# Design review: a nanobody against ribosomal protein L17

A single phenylalanine supplies the only aromatic ring in this mostly helical site on bacterial 50S ribosomal protein L17. It shares the site with two isoleucines and a number of polar and basic side chains.

Target sequence: MRHRKKGRRLGRFSSEKNALMRNLLTSLFKYESVITTEAKAKELIPVAEKVISIARKQDINAIRRVSGIIYEKEVASKIFSSTDLFRKESGHFHVYKLGVRQGDGAPLVKIALIK

Starting nanobody (VHH): QVQLQESGGGLVQPGGSLRLSCAASGFTILDAAMGWFRQAPGKEREFVAASFFSYGVTNYADSVKGRFTISTDNAKNTVYLQMNSLNSGDTAVYYCAALTSKGGRLFKPEHYQYWGQGTQVTVSS

Backbone model:
Amino acid sequence: MRHRKKGRRLGRFSSEKNALMRNLLTSLFKYESVITTEAKAKELIPVAEKVISIARKQDINAIRRVSGIIYEKEVASKIFSSTDLFRKESGHFHVYKLGVRQGDGAPLVKIALIK
Amino acid sequence: QVQLQESGGGLVQPGGSLRLSCAASGFTILDAAMGWFRQAPGKEREFVAASFFSYGVTNYADSVKGRFTISTDNAKNTVYLQMNSLNSGDTAVYYCAALTSKGGRLFKPEHYQYWGQGTQVTVSS
Repeated sequence: MRHRKKGRRLGRFSSEKNALMRNLLTSLFKYESVITTEAKAKELIPVAEKVISIARKQDINAIRRVSGIIYEKEVASKIFSSTDLFRKESGHFHVYKLGVRQGDGAPLVKIALIK
Repeated sequence: QVQLQESGGGLVQPGGSLRLSCAASGFTILDAAMGWFRQAPGKEREFVAASFFSYGVTNYADSVKGRFTISTDNAKNTVYLQMNSLNSGDTAVYYCAALTSKGGRLFKPEHYQYWGQGTQVTVSS
């Protein structure tokens, strides 16, 4: 039978990972930057780019999908109203290395939204 | 039967304000995206503002940003368009519309399923 589509889709994470990712996404779009581990940033950036790609369509489905991902309604509305986000197809984020986290030595980064 | 009834149009001086109302029946406005469009004589219908209120997503045409505000009174099932700082370029028939199609885009008039009859706004010196 036909295989289901695979890949990094929003809502396909485990419930714990989904909540973490949605919190990071919401913060990233709200504050236009977020500090997290390098490992989480590698997962976050493709998902954040997908959110922008979905929002570019500006249709009912896009609004429902993004609103289901982004916790805060004001942040979702900000995404849809930010015309600068739709000028280019990708490359909306830059990663700045910040050293290591003290407790476990995990590499830390800052992700910044580049319009 | 779905019905949209606009009201509140009229004659206003440049710099003045008007509030348009769109009373909806036959559906709940929170179940749809609601839009305002306008058409000046000899021109195509153009997007003014839209909101999918239940999700808090609102868009404005660049020509009206900062001057117009779309809002709702859910208890009255009514959508409003507050129009401030009006100029002659705002003269048009204003239409309320409802978008129920999942693939419909908020700024595309051809994607809207239900339309009011329109209300005339005239800005004259």

All structures and binding effects here are computed rather than measured, and may be mistaken. Residues are numbered sequentially along each chain, without an antibody numbering scheme.

In the starting model, the binder's CDR2 lays F52, Y55 and V57 against target I63, with V57 also reaching the phenylalanine, F80. CDR3 follows the target from K57 to N61, making backbone hydrogen bonds along the way. Each mutant is built on and compared with the template, meaning the best design so far. Mutations always refer to the binder.

## 1. K102L

Predicted affinity stays about the same with K102L. In CDR3, K102 makes a backbone hydrogen bond with target N61 but holds its positive charge near target R64. Leucine removes that charge, packs against R64 and adds a backbone bond with target I60. These apparently helpful changes bring no clear benefit, so the template keeps lysine.

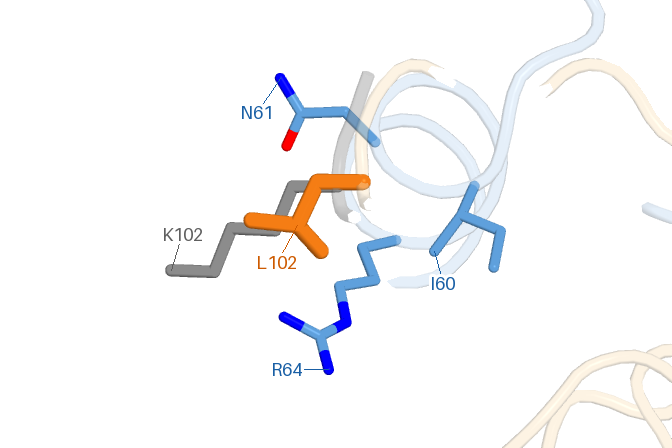
K102L beside target I60, N61 and R64, with the old side chain in gray, the new one in orange and target residues in blue. These views use one predicted model apiece and draw its polar contacts as dashes; the description keeps to bonds found in a majority of the models.

## 2. Y55E

Y55E leaves computed binding essentially level. The CDR2 tyrosine lies across target I63, R64 and S67, whereas glutamate retains only I63 and forms no salt bridge with R64. Elsewhere, binder A33 meets target I60 and binder V57 meets target S77, which may offset the lost packing. The mutation is not kept.

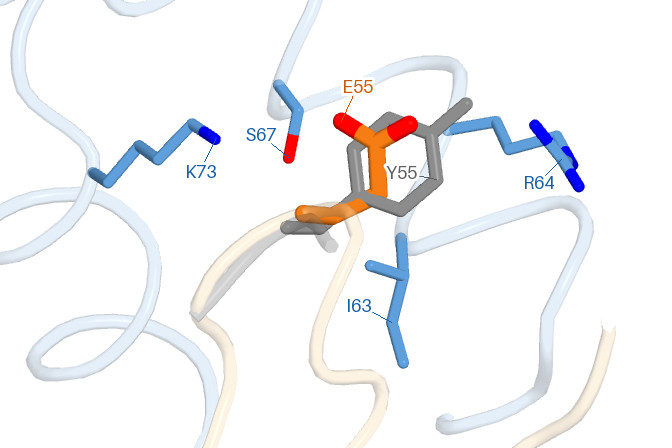
Y55E with target I63, R64, S67 and K73.

## 3. L99D

With L99D, predicted affinity decreases sharply. L99 in CDR3 makes a hydrophobic contact with target I60, and the mutant cannot be placed reliably on the target. A likely cause is the cost of shielding a carboxylate from water beside a nonpolar side chain. Leucine stays.

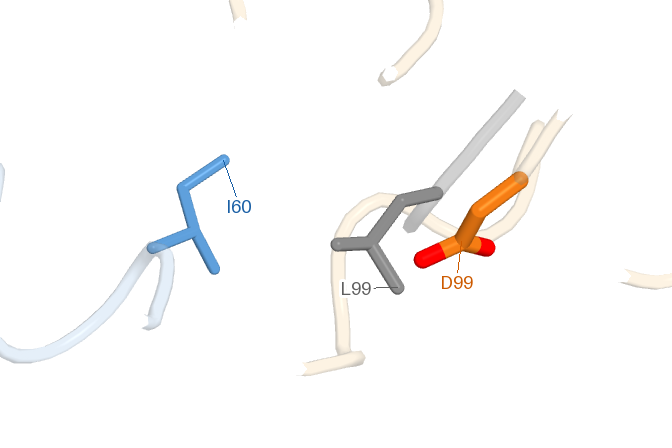
L99D next to target I60.

## 4. T58P/S101E

T58P/S101E comes out far behind in the prediction. Binder T58 only grazes target S77 and S81, and binder S101 only grazes target I60. The mutant yields no dependable complex. Proline could distort the CDR2 backbone, or glutamate could be unwelcome near I60, but the two effects cannot be separated. Both are dropped.

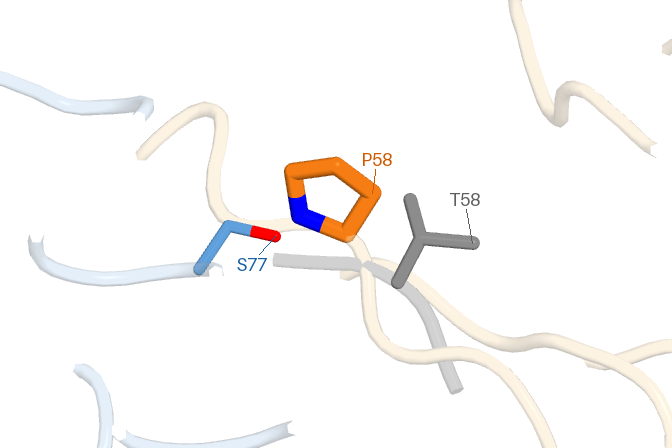
T58P next to target S77.

## 5. L106S

Computed binding goes down with L106S. In CDR3, L106 hydrogen-bonds backbone to backbone with target Q58 and rests its side chain on target I63. The mutant's placement is uncertain, but a small, polar serine would plausibly leave I63 poorly covered. The template is unchanged.

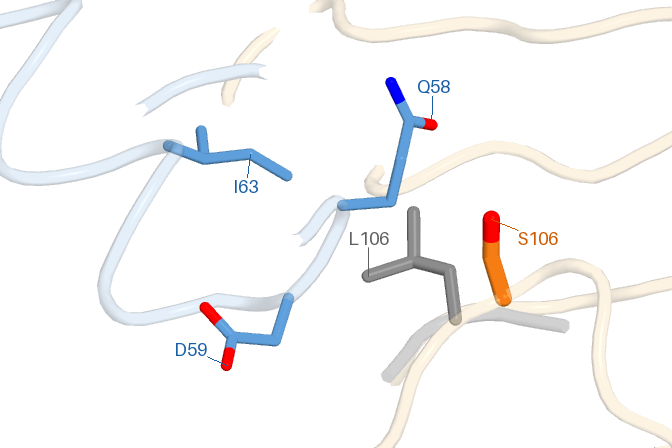
L106S with target Q58, D59 and I63.

## 6. S101G/R105K

S101G/R105K roughly ties with the template in the prediction. Binder position 101 remains marginal to target I60. Lysine preserves the packing of R105 against target Q58 and D59 but loses its hydrogen bond to the target K57 backbone.

The bonds from binder N59 to target F80 and from binder L106 to target Q58 also disappear, perhaps balanced by binder K102 no longer sitting close to the like charge of target R64. Neither mutation is retained.

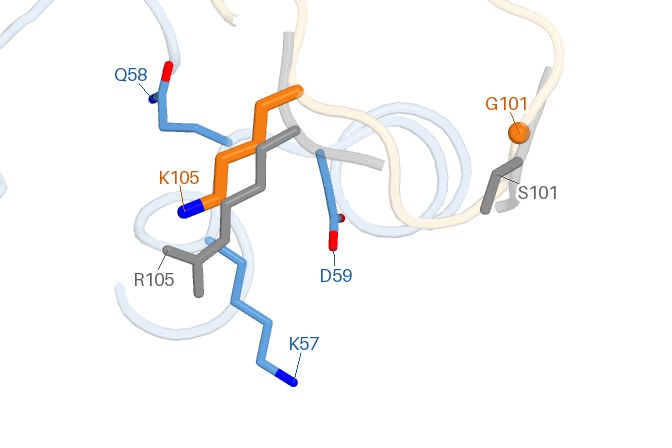
S101G/R105K with target K57, Q58 and D59.

## 7. L99F

L99F brings a large decrease in predicted affinity. Phenylalanine is hydrophobic, like the leucine that touches target I60, yet no credible bound arrangement emerges. This suggests that shape matters here and that the rigid ring is hard to accommodate. L99 remains.

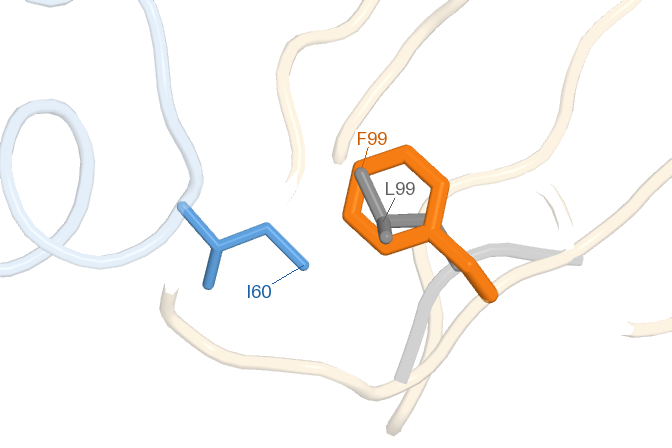
L99F beside target I60.

## 8. L99A

Computed binding goes down steeply with L99A, and the mutation is discarded. Alanine is probably too short to replace leucine against target I60, although the modelled complex is too uncertain to show this. With charged, larger and smaller replacements all far behind, this template appears to need a nonpolar side chain of about leucine's size.

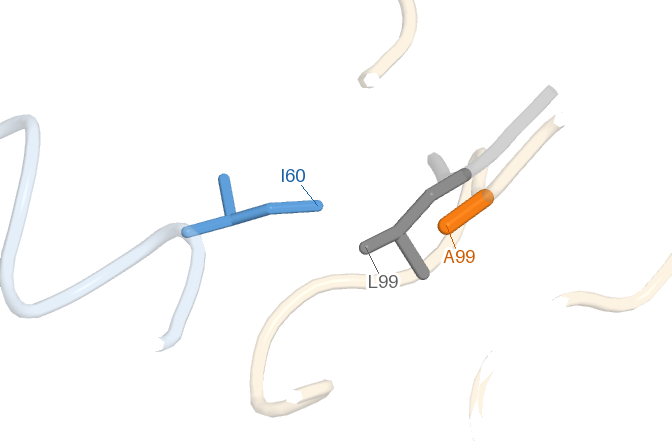
L99A beside target I60.

## 9. G103T

G103T makes no appreciable difference to predicted affinity. Glycine and threonine alike only brush target D59 and N61. This part of CDR3 seems to have room for a small side chain without gaining anything from it, and the template keeps glycine.

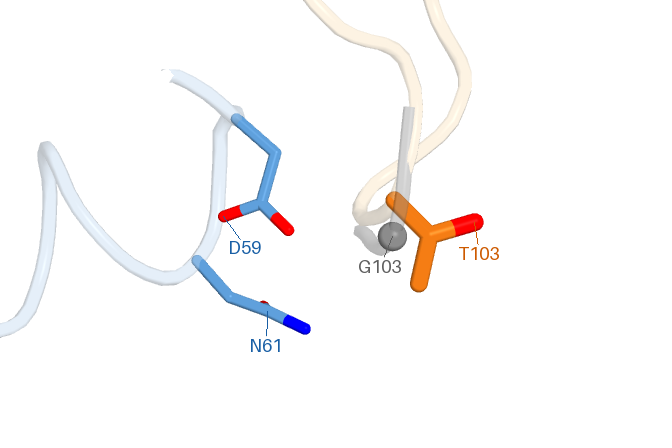
G103T near target D59 and N61.

## 10. R105I

Computed binding holds steady with R105I. Isoleucine gives up arginine's hydrogen bond to the target K57 backbone while still lying against target Q58 and D59. The charge and that bond therefore look dispensable as long as the packing survives. The mutation is not carried forward.

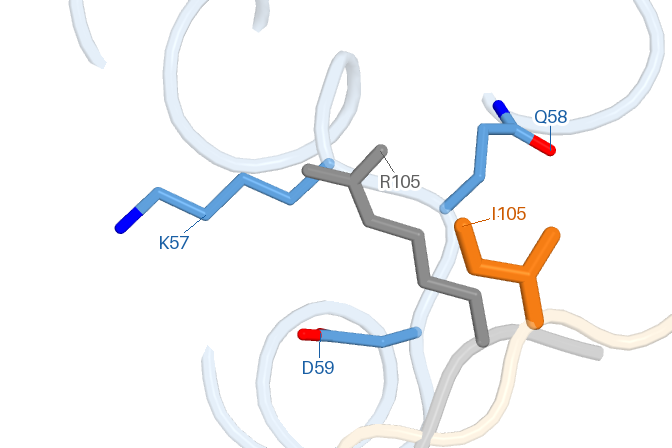
R105I with target K57, Q58 and D59.

## 11. R105S

R105S comes out behind in the prediction and is set aside. The mutant has no trustworthy bound position from which to read contacts. Since isoleucine manages without the bond to target K57, the likelier problem is that serine is too small to cover target Q58 and D59.

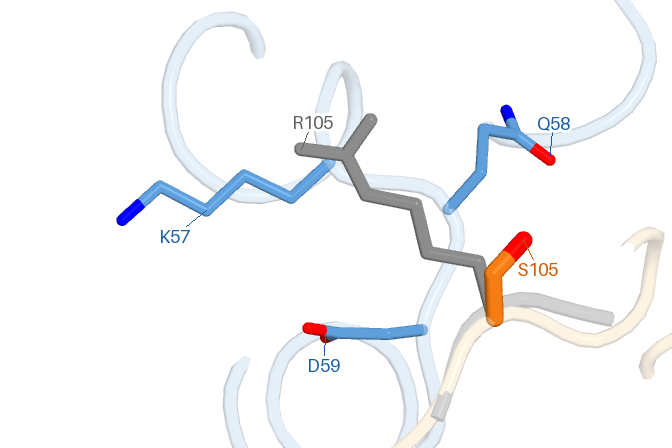
R105S with target K57, Q58 and D59.

## 12. N59V/R105H

Predicted affinity increases with N59V/R105H, which becomes the template. Binder N59 trades its hydrogen bonds to target Q58 and the F80 backbone for valine packing against F80, a natural partner for a nonpolar side chain. H105 stays against target Q58 but lets go of K57 and D59.

Elsewhere, binder A33 gains contact with target I60, and binder T58 and D62 form hydrogen bonds to target S81 and T83, respectively. Backbone bonds from binder S54 to target K73 and from binder G104 to target I60 are lost. Neither mutation is tested alone, so the gain belongs to the pair.

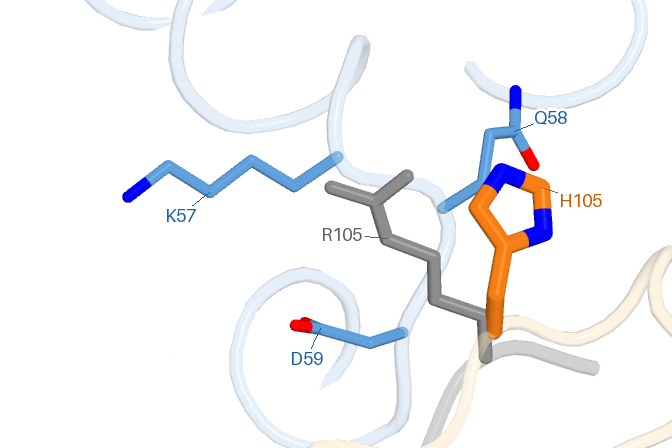
R105H with target K57, Q58 and D59.

## 13. V57I/H105F

V57I/H105F falls far behind the new template in the prediction. In the template, binder V57 sits against target I63 and F80, and H105 against target Q58. The mutant cannot be positioned with confidence. Isoleucine may crowd the hydrophobic patch, or phenylalanine may suit the Q58 amide less well than a polar histidine does. Neither is kept.

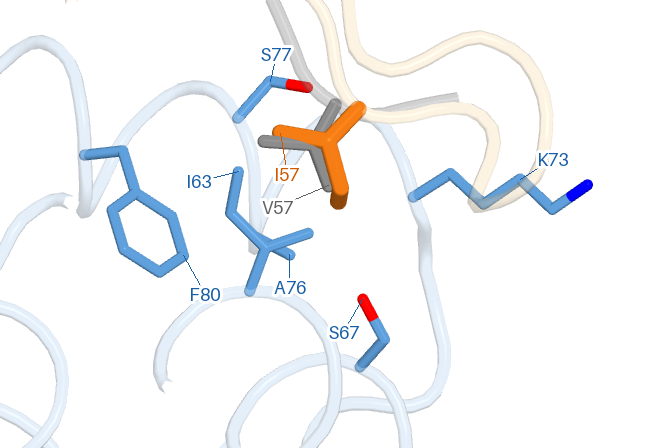
V57I among target I63, S67, K73, A76, S77 and F80.

## 14. G104P/L106V

Computed binding goes down by a wide margin with G104P/L106V. Binder G104 skims target Q58, D59 and I60, while L106 now touches both Q58 and I63. The mutant's contacts cannot be read reliably. Proline might bend CDR3 away from its backbone pairing, and the shorter valine might fall short of I63. The template stands.

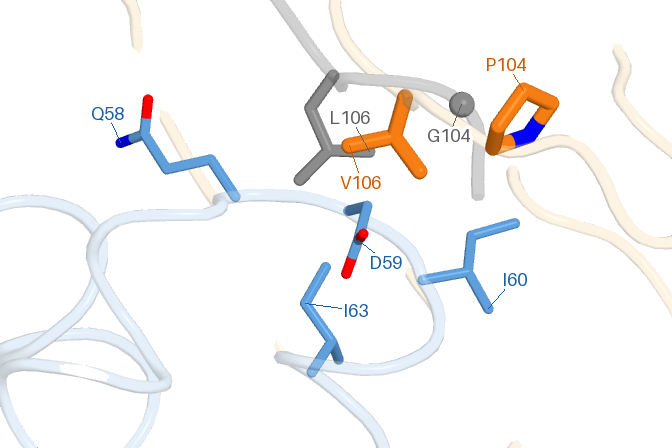
G104P/L106V with target Q58, D59, I60 and I63.

## 15. L99F

L99F, now on the N59V/R105H template, decreases predicted affinity. This time the ring is modelled against target I60, as leucine is, but binder L106 loses its packing with target Q58. The extra bulk may shift the rest of CDR3, and leucine is again retained.

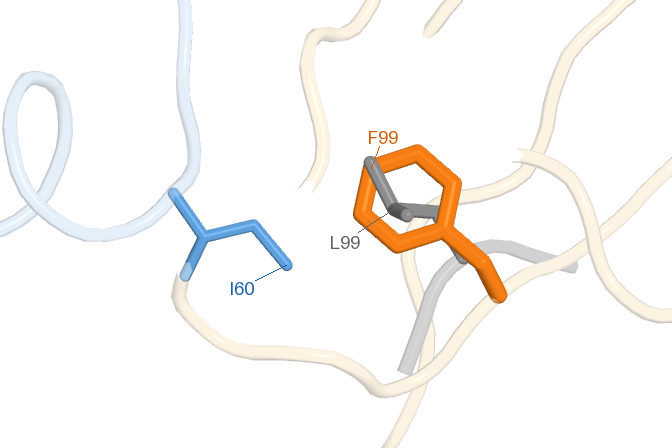
L99F next to target I60.

## 16. L106I

L106I comes out ahead in the prediction and joins the template. Isoleucine keeps the backbone bond with target Q58 and the contact with target I63, but no longer packs against Q58. Binder H105 gains a hydrogen bond to Q58 and binder Y55 gains one to target R64, while the bonds to target S81 and T83 disappear. Moving the side chain's branch point may let histidine engage Q58 while I63 stays covered.

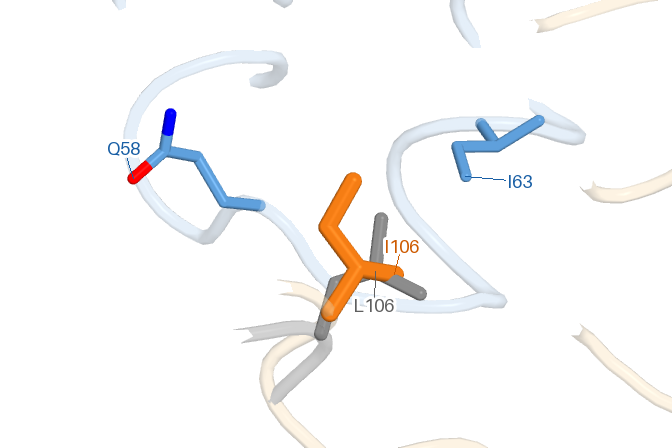
L106I with target Q58 and I63.

## 17. T58S

Predicted affinity decreases with T58S, so threonine stays. Both residues make a backbone hydrogen bond to target S77, but the mutant loses the bond from binder G56 to that same serine. A new contact between binder F107 and target T83 does not make up the difference. Threonine's methyl group may help hold CDR2 in shape.

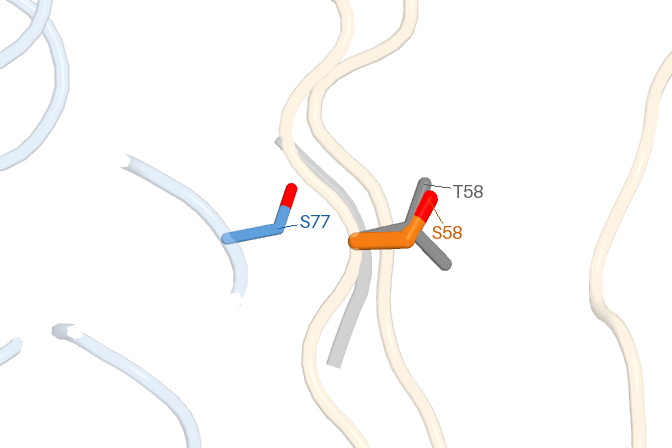
T58S beside target S77.

## 18. Y55R

Computed binding goes up with Y55R, and the mutant becomes the template. Arginine spans target I63, R64 and S67 as tyrosine does, and its hydrogen bond goes to the R64 backbone. A long side chain with a hydrogen-donating tip may suit this helix surface. The contacts explain the gain only partly, because the mutation also brings a like charge near R64, and binder L99 loses its packing with target I60.

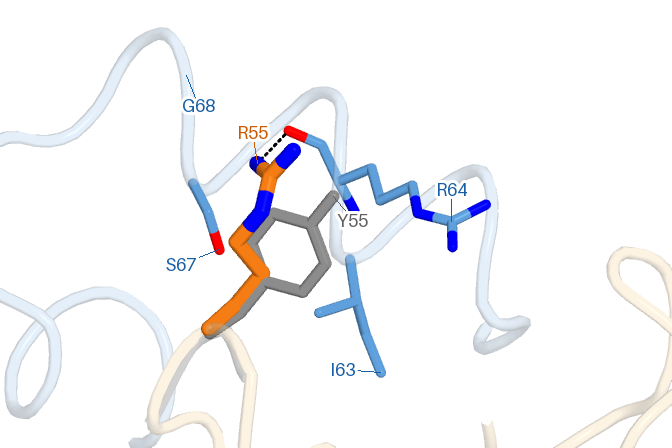
Y55R with target I63, R64, S67 and G68.

## 19. H105Y

H105Y causes a large decrease in predicted affinity and is not adopted. Histidine both packs against target Q58 and hydrogen-bonds to it. Tyrosine loses both interactions and lies against target K57 and D59 instead. The larger ring probably cannot fit where histidine does, and its new contacts seem a poor substitute for Q58.

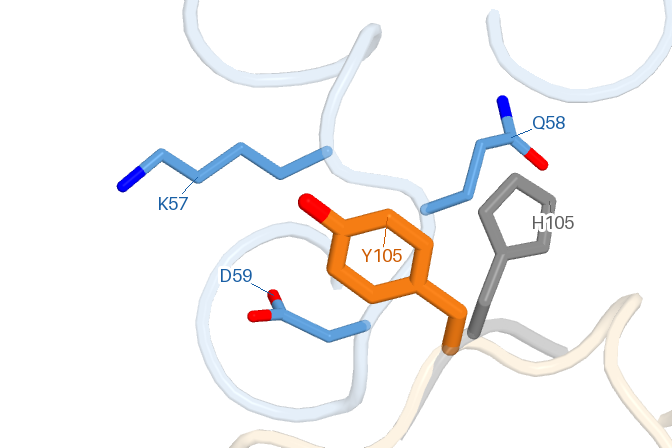
H105Y with target K57, Q58 and D59.

## The best design and what the target wants

The best design is mutant 18, which carries Y55R/N59V/R105H/L106I. It comes out far ahead of the starting nanobody in the prediction, and its interface is modelled with confidence.

Final sequence: QVQLQESGGGLVQPGGSLRLSCAASGFTILDAAMGWFRQAPGKEREFVAASFFSRGVTVYADSVKGRFTISTDNAKNTVYLQMNSLNSGDTAVYYCAALTSKGGHIFKPEHYQYWGQGTQVTVSS

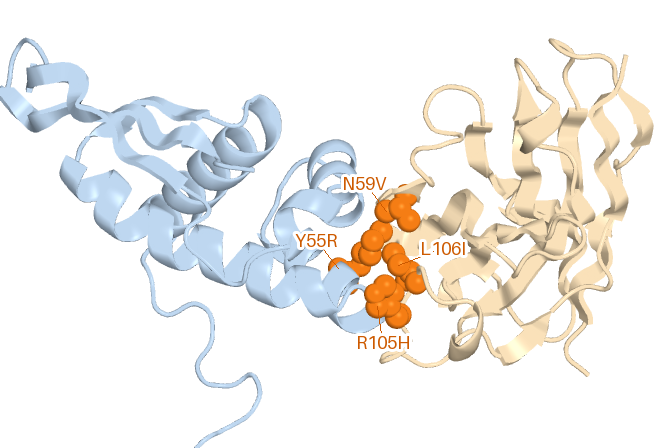
The whole final complex, with the target in pale blue, the binder in pale orange and the side chains of Y55R/N59V/R105H/L106I as orange spheres.

The predictions favor nonpolar cover over target I60, I63 and F80. Binder A33 and F52 meet I60; F52, V57 and I106 meet I63; and V57 and V59 meet F80. Backbone hydrogen bonds frame this patch, from binder G56 and T58 to target S77, from binder K102 to target I60 and N61, and from binder I106 to target Q58.

On the binder, they favor isoleucine at 106, threonine at 58 and an arginine at 55 that reaches the target backbone. Valine at 59 and histidine at 105 are favored together, and position 105 appears to need a side chain that stays in contact with target Q58. Leucine is preferred to every replacement tried at 99, even though it no longer packs against I60 in the final model, so it may also support the shape of CDR3.

The predictions argue against serine at binder positions 58, 105 and 106, tyrosine at 105, and aspartate, alanine or phenylalanine at 99. Prolines at 58 and 104, and phenylalanine at 105, are suspect but appear only in double mutants. Charge matching is a poor guide near target R64, where removing a positive charge or adding a negative one leaves computed binding about level. Side-chain fit and an undisturbed backbone appear to matter more.